# A minibinder against a Passeriformes glutathione S-transferase

Target, glutathione S-transferase: LFQQVPMVEIDGMKMVQTRAIANYISTKYNLYGKDLKERALIDMYVEGMFDLNELLMTYVIQPADKKEQHYANMMDKTENRYFPVFEKVLKDHGKDFLVGNQLSRADVQLLEIILMVEEWEPGILAKFPLLQVNEWAV

Starting binder: SQKKILLKIKNLYKKIKKAFKKGKLEEFLKELEEDDDDDDDEKVKVYYDKKSGSYLIIYYSKDFILIFFLNKYGHIQLFLIPLKN

Predicted starting complex, target first:
Amino acid sequence: LFQQVPMVEIDGMKMVQTRAIANYISTKYNLYGKDLKERALIDMYVEGMFDLNELLMTYVIQPADKKEQHYANMMDKTENRYFPVFEKVLKDHGKDFLVGNQLSRADVQLLEIILMVEEWEPGILAKFPLLQVNEWAV
Amino acid sequence: SQKKILLKIKNLYKKIKKAFKKGKLEEFLKELEEDDDDDDDEKVKVYYDKKSGSYLIIYYSKDFILIFFLNKYGHIQLFLIPLKN
């Protein structure tokens, strides 16, 4: 694991974990909410995104006879468990960002996952117009 | 605006992935790094870790820094450093 992540020096600190790097950057640069309530929401959404990301990332290491089953499961979870939650969050408050009406690490993480899933399954966002980023695709 | 940042991320992400799939990543990244000039206010730095086969691609602009971590399997992790509120 250590050898899979290059060393990155940020403000004199060596960072060997991409998750730790993301948390540090978000905290330092005001991408982690304006108060504890917003940070709790961001953490909750990001934990869900990490769960989905782990499911997606393990596809490449599945045995050949299990890849089709894994793919079906990960797309099912994406479309029926994870993306509906984030779509509802955006729908419920009517704003452009997941938390606090401003860009946060939750939005960047969601975009990363959307881009990865769309690469494999281009039609995945058909049921999620708010996740279809008309502002992201100017 | 903050939405333009997300669009820039999307566009660059897709170009990097396209180059990776075509086996032309190194050529693309070299061109990308060499394409910055004084009038653009934008530059790219690329770091490669031979041991892991991973790239760190850092896009600098006056308003933000984007970091793309690309592993040997073609998976990209994204980090954003906003330089303006």
């Amino acid at each position: 694991l250590f050898q899979q992540v290059p060393m990155v020096e940020i403000d004199g600190m060596k960072m060997v974990q991409t998750r730790a790097i993301a948390n540090y950057i978000s905290t330092k640069y005001n991408l982690y909410g304006k108060d504890l309530k917003e940070r709790a929401l961001i953490d909750m959404y990001v934990e869900g995104m990490f769960d989905l990301n782990e499911l997606l990332m393990t596809y490449v290491i599945q045995p050949a006879d299990k890849k089709e089953q894994h793919y079906a499961n990960m797309m099912d979870k994406t479309e029926n468990r994870y993306f509906p939650v984030f779509e509802k969050v955006l729908k419920d408050h009517g704003k452009d960002f997941l938390v606090g009406n401003q860009l946060s690490r939750a939005d960047v993480q969601l975009l990363e996952i959307i881009l990865m899933v769309e690469e494999w399954e281009p039609g995945i966002l058909a049921k999620f117009p708010l996740l279809q980023v008309n502002e992201w695709a100017v | 605006s903050q939405k333009k940042i997300l669009l820039k991320i999307k566009n660059l992400y897709k170009k990097i992935k396209k180059a990776f799939k075509k086996g032309k990543l190194e050529e693309f990244l070299k061109e990308l790094e060499e394409d910055d000039d004084d009038d653009d206010d934008e530059k790219v730095k690329v770091y490669y870790d031979k041991k892991s086969g991973s790239y760190l691609i850092i896009y600098y602009s006056k308003d933000f820094i984007l970091i793309f971590f690309l592993n040997k399997y073609g998976h990209i992790q994204l980090f954003l450093i906003p330089l303006k509120n």

All structures and binding changes here were predicted by a computational model, not observed experimentally.

## Strand 4 and its surroundings

The mutant I76N/F79L was disfavored by the calculation relative to the starting binder, which remained the running best. On the binder's strand 4, N76 formed a hydrogen bond to target E112, which I76 had only grazed. However, binder F79 had covered target T18, I21, A22 and I25, and the smaller leucine reached only A22. The new polar contact may not have made up for the lost coverage.

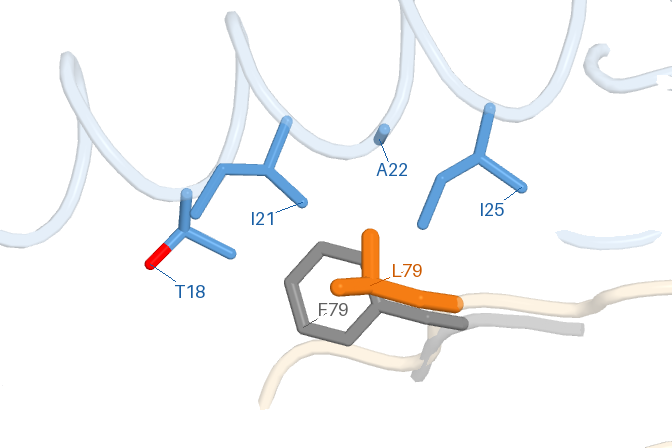
F79L beside target T18, I21, A22 and I25, with the old side chain in gray, the new one in orange and target residues in blue. These views use one predicted model apiece and draw its polar contacts as dashes; the text goes by what most predictions agree on, which may be fewer bonds.

Predicted affinity increased with H75Q/F79E, which became the running best. Binder Q75 gave up the histidine's contact with target V60 but hydrogen-bonded to the backbone of M57. In a shifted pose, binder E79 traded the ring's nonpolar contacts for salt bridges to target R19 and R105. Glutamate thus offered these nearby charges something leucine could not, although Q75 may have shared in the gain.

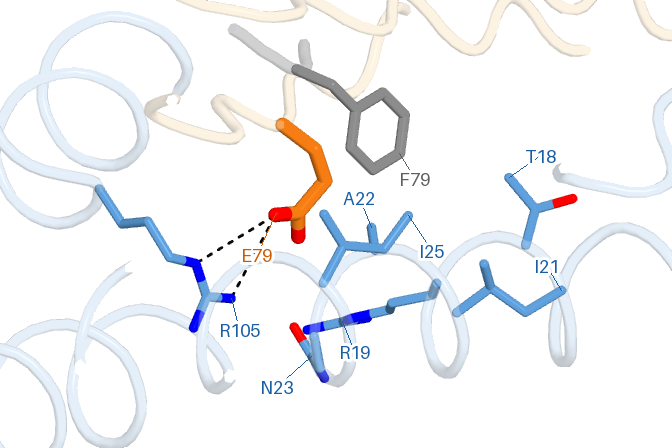
F79E among target T18, R19, A22 and R105.

Y13L/Y47P/Q77D/K84F lowered predicted affinity and was dropped. Binder Q77 had hydrogen-bonded to target N53 and lain against M57 and E112, whereas the shorter D77 bonded to Q109 instead. Binder P47 lost the tyrosine's contact with target M7, L13 added one with E112, and F84 brushed Q102 and L103. The pose moved, and the backbone of binder L78 lost its hydrogen bond to target E112. Proline suits strands poorly, so a disturbed strand 1 was another possible cause.

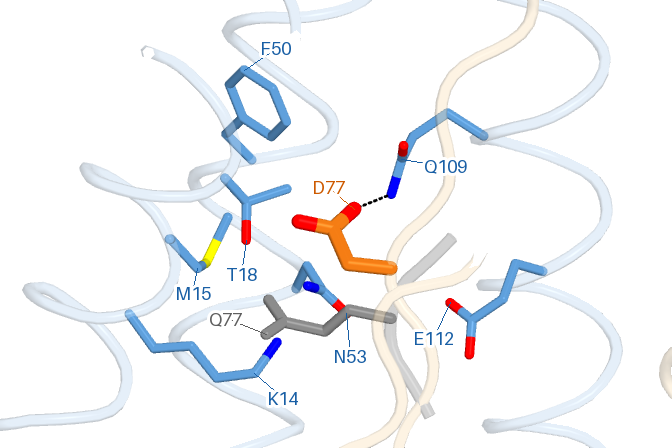
Q77D near target N53, Q109 and E112.

The calculation also disfavored Q2I/D49L/Q77R/L83R, leaving the running best as it was. In an altered pose, binder R77 kept the bond to target N53 and gained a salt bridge to E112, but came near the like charge of R19. In the binder's helix 1, I2 could not reproduce the glutamine's hydrogen bond to the backbone of target L103. Binder R83 lost the leucine's contact with target Y29, while position 49 stayed peripheral. No single cause could be separated out.

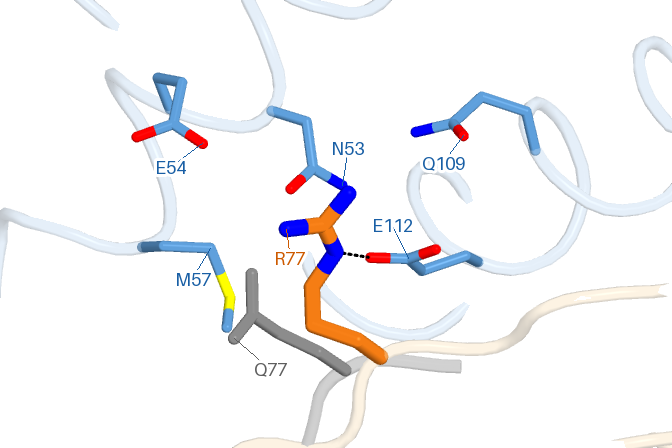
Q77R with target N53, M57 and E112.

L7V/L80Y was favored by the calculation and was carried forward. Binder Y80 retained the leucine's contacts with target L103 and V108 and extended to S104. In helix 1, the smaller V7 drew away from target V138 and only skimmed W136. As the pose adjusted, binder I9 met target V108 and binder E79 met A22. Broader coverage by the aromatic ring plausibly helped, though neither mutation was tried alone.

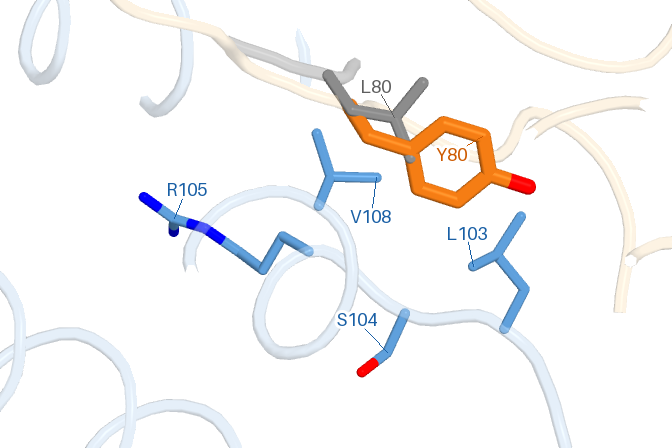
L80Y against target L103, S104, R105 and V108.

## Helix 1 and the neighboring strands

With Q2Y/K17H, predicted affinity decreased, and the running best stood. Binder Y2 still lay against target F97, Q102 and L103, but hydrogen-bonded to Q102 in place of the L103 backbone. Binder H17 replaced a salt bridge to target E119 with a hydrogen bond and close contact. Histidine is mostly uncharged at neutral pH, so it was probably a poorer partner for that glutamate.

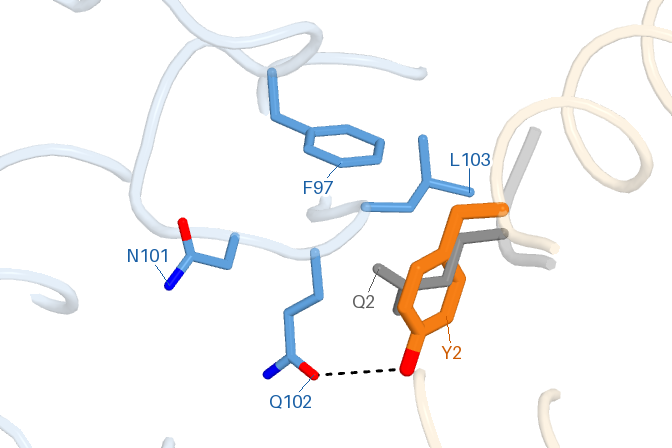
Q2Y beside target F97, Q102 and L103.

Q2F/Q77M was disfavored by the calculation and set aside. Both mutations replaced an amide with a nonpolar group. Binder F2 kept the same neighbors without the bond to the target's L103 backbone, and binder M77 stayed against target M57 and E112 without the bond to N53. Binder K3 also lost its salt bridge to target D96. Nonpolar contact apparently did not compensate for these polar losses together.

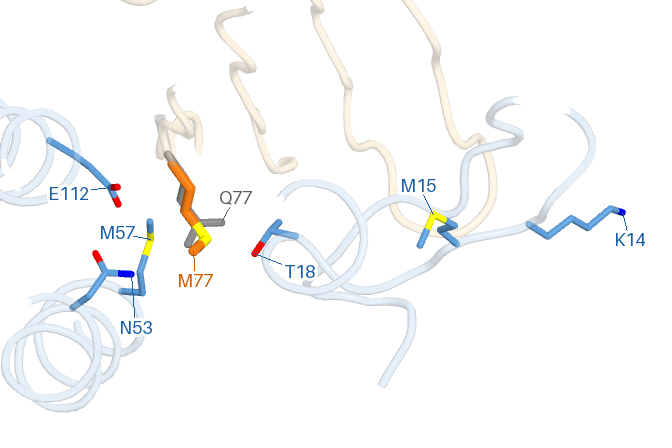
Q77M near target M15, N53, M57 and E112.

Predicted affinity fell for Q2M/F69S, which was not kept. Binder M2 touched target F97 and L103 but lost Q102 and, once again, the backbone hydrogen bond. On strand 3, binder F69 had rested against target K14, while the small serine only just reached T18. New contacts from binder I67 to target T18 and binder Q75 to target V60 seemed insufficient to offset this.

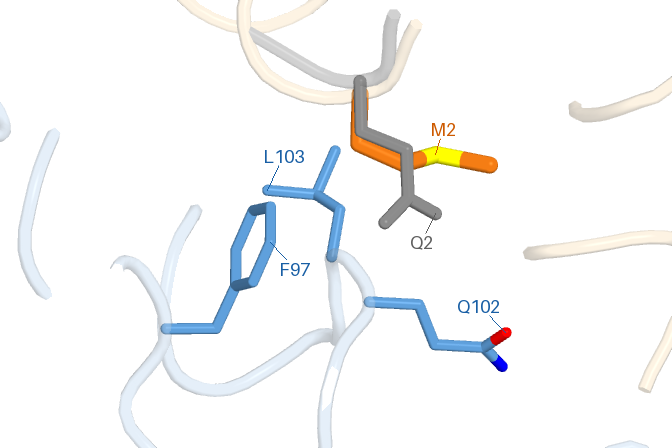
Q2M with target F97, Q102 and L103.

Q2M/K3Y/Y13I/L78R was strongly disfavored by the calculation and was discarded. No reliable binding arrangement emerged, so the new contacts could not be read. In the running best, binder Q2 had bonded to target L103, K3 had paired with D96, Y13 had covered L115, and L78 had sat against V108 and E112. Putting a charge next to nonpolar V108 may have been costly, but the helix 1 mutations could equally have been responsible.

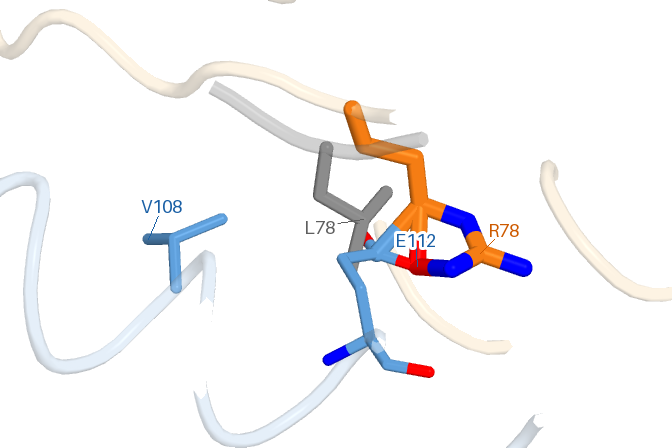
L78R and target V108 and E112.

E34K/S54T left predicted affinity essentially unchanged and was not adopted. Position 34, in the binder's helix 2, had no consistent target contact with either charge. On strand 2, binder T54 met target M7, where serine had only grazed target K14, and binder Y47 picked up target F2. These extra contacts appeared to count for little.

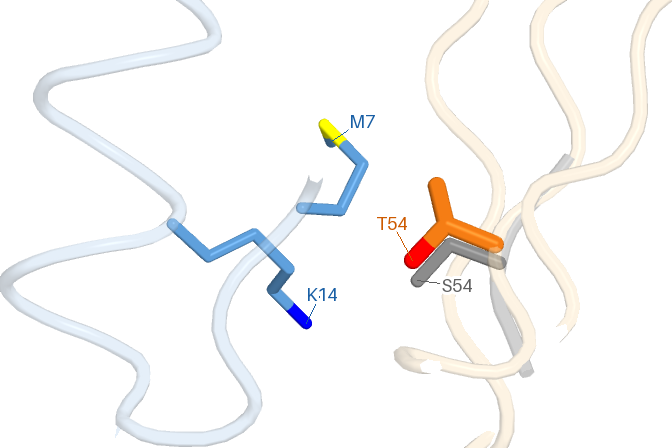
S54T near target M7 and K14.

Predicted affinity dropped sharply with Q2F/K3R/L6D/I67V, so the running best held. Binder L6 had nestled against target L103 and W136, whereas D6 lay by V133 in a shifted pose. Binder R3 kept target W136 but lost the D96 salt bridge despite its positive charge, and F2 lacked the bond to L103. Binder V67 lost an already faint contact with target I21 and I25. A carboxylate replacing leucine on a hydrophobic face was a likely contributor to the large decrease.

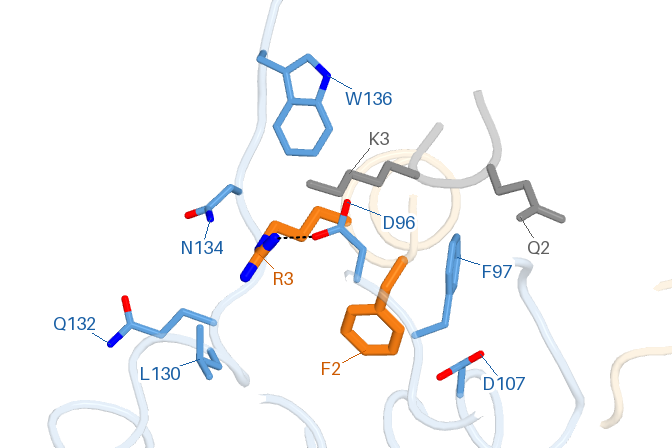
Q2F and K3R near target D96, F97 and W136, with the old binder laid onto the new pose.

## The loop leading into strand 4

The calculation disfavored Y73F/Q75D, and neither mutation was retained. Without the hydroxyl, binder F73 touched target V60 but no longer I61. Binder D75 stayed beside target M57 but lost the hydrogen bond to its backbone. Unlike glutamine, a charged aspartate cannot donate a hydrogen bond, and it is also shorter, which may explain its poorer fit by this nonpolar patch.

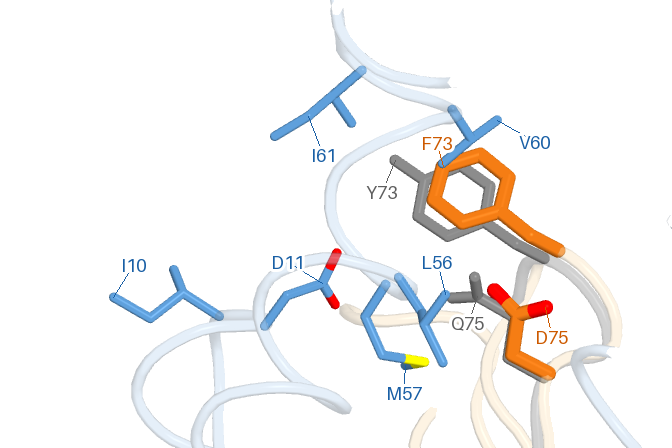
Y73F and Q75D beside target M57, V60 and I61.

## Helix 1 and the strand face

K10R/K17R/L78I/P82Q raised predicted affinity and became the running best. Binder R10 and R17 preserved the lysines' salt bridges to target E135 and E119, respectively. Binder I78 kept its contact with target V108 and its backbone bond to E112. Binder Q82 added a hydrogen bond to target Q102, where proline had only brushed L31 and K34, and binder L6 regained target L111. The added contacts, and perhaps the better strand preference of isoleucine and glutamine, could account for the gain.

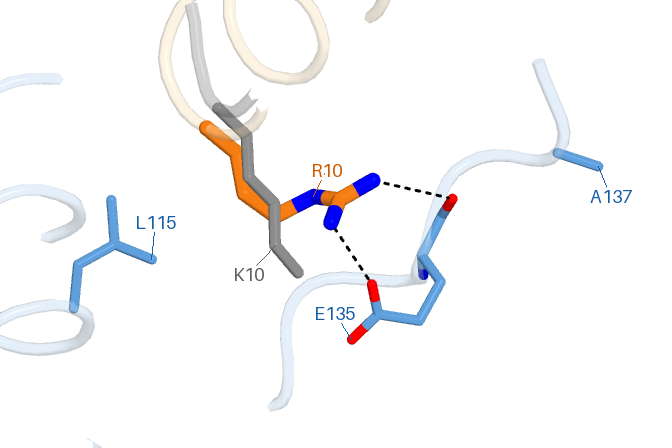
K10R with target L115, E135 and A137.

K3L/Y13V decreased predicted affinity and was left behind. Binder K3 had paired its charge with target D96 while also lying against W136, but leucine touched only F97. Binder V13 still reached target L115, which binder R17 now contacted too. The missing salt bridge offered one explanation, and valine's low helix propensity another.

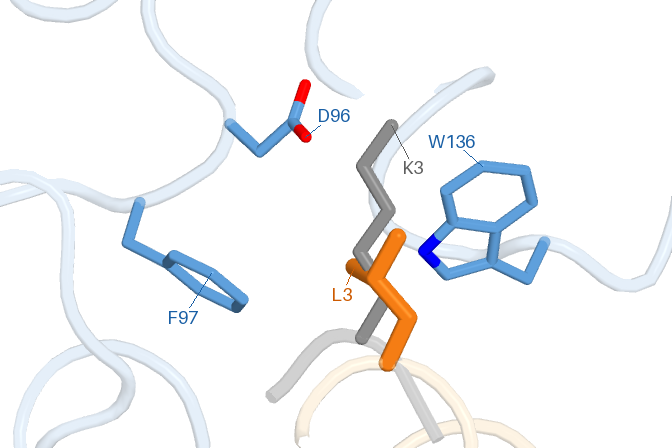
K3L among target D96, F97 and W136.

The calculation was roughly indifferent to L56A/Q77R, and the running best did not change. As the pose shifted, binder A56 on strand 2 touched target P6 in place of V8. Binder R77 stayed against target M57 and exchanged the N53 hydrogen bond for a salt bridge to E112. This suggested that the N53 bond was replaceable, and that arginine need not have caused the earlier decrease with Q2I/D49L/Q77R/L83R.

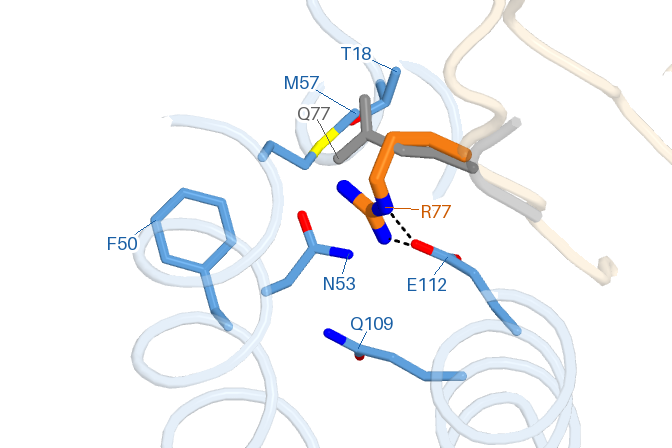
Q77R near target N53, M57 and E112.

For F69E/Q77M, predicted affinity fell steeply, and the mutant was dropped. Binder E69 still touched target T18, but with a charge in place of a ring. Binder M77 left target N53, M57 and E112 for F50. The pose changed, with binder I9 losing target L111 and binder R10 losing L115. Methionine offered no polar substitute for the lost bond, although E69 may also have driven the rearrangement.

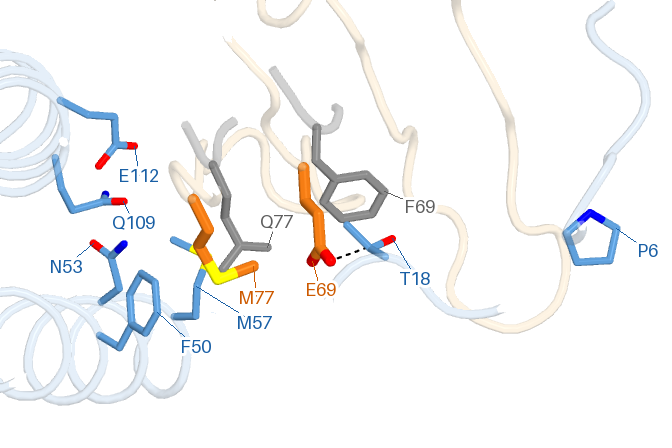
Q77M and F69E with target T18, F50, N53, M57 and E112.

R10V/L56K/F69Y/K84R made little difference to predicted affinity and was not carried forward. Binder V10 lost the salt bridge to target E135 but lay against L111, L115 and V133. Binder Y69 kept target T18, K56 moved from V8 to P6, and R84 only skimmed L31. Elsewhere, binder K14 bonded to target N134, while binder E79 lost target R105 and binder L83 lost Y29. Gains and losses may have roughly cancelled.

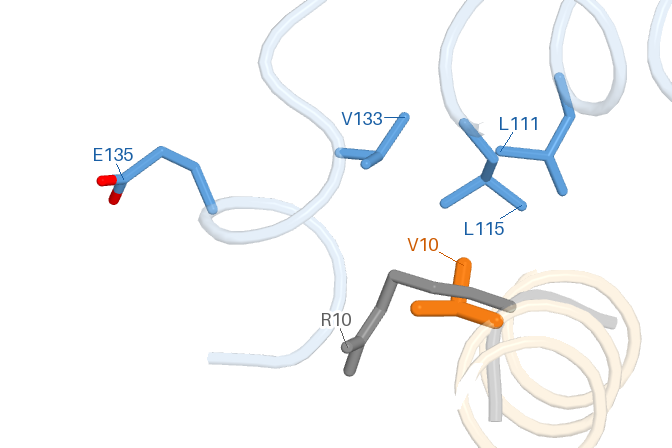
R10V among target L111, L115, V133 and E135.

## What the predictions favor against this target

The overall best design carried L7V/K10R/K17R/H75Q/L78I/F79E/L80Y/P82Q. Its predicted affinity was far higher than the starting binder's, and its interface was modelled with confidence.

Final binder: SQKKILVKIRNLYKKIRKAFKKGKLEEFLKELEEDDDDDDDEKVKVYYDKKSGSYLIIYYSKDFILIFFLNKYGQIQIEYIQLKN

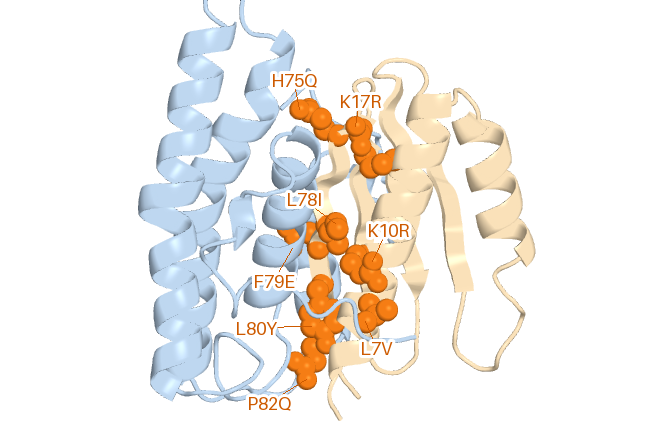
The final complex, with the target in pale blue, the binder in pale orange and side chains that differ from the start as orange spheres.

Helix 1 and strand 4 of the binder carried most of the interface. Because mutations always came in groups, the preferences at individual positions remain inferences.

In helix 1, the predictions favored nonpolar L6 and I9 and aromatic Y13 against the target's L103, V108, L111, L115 and W136. Around these, they favored glutamine at binder position 2 for the target's L103 backbone, lysine at 3 for D96, and a positive charge at 17 for E119. Position 10 accepted either a basic residue reaching target E135 or a valine against the nonpolar surface.

Along strand 4, they favored glutamine at binder position 75 for the target's M57 backbone, and a long polar side chain at 77 near N53 and E112. Position 78 suited a branched hydrophobic residue by target V108, with its backbone bonded to E112. Glutamate at 79 faced target R105, tyrosine at 80 covered L103 to V108, and glutamine at 82 reached Q102. Nearby, aromatic residues at binder positions 69 and 73 met target T18 and V60/I61, respectively.

The calculation disfavored every mutant that replaced binder Q2, K3 or Y13, or put aspartate or methionine at 77. It also argued against aspartate at 75 and against charges at 6, 69 or 78, which appeared only in mutants with large decreases in predicted affinity.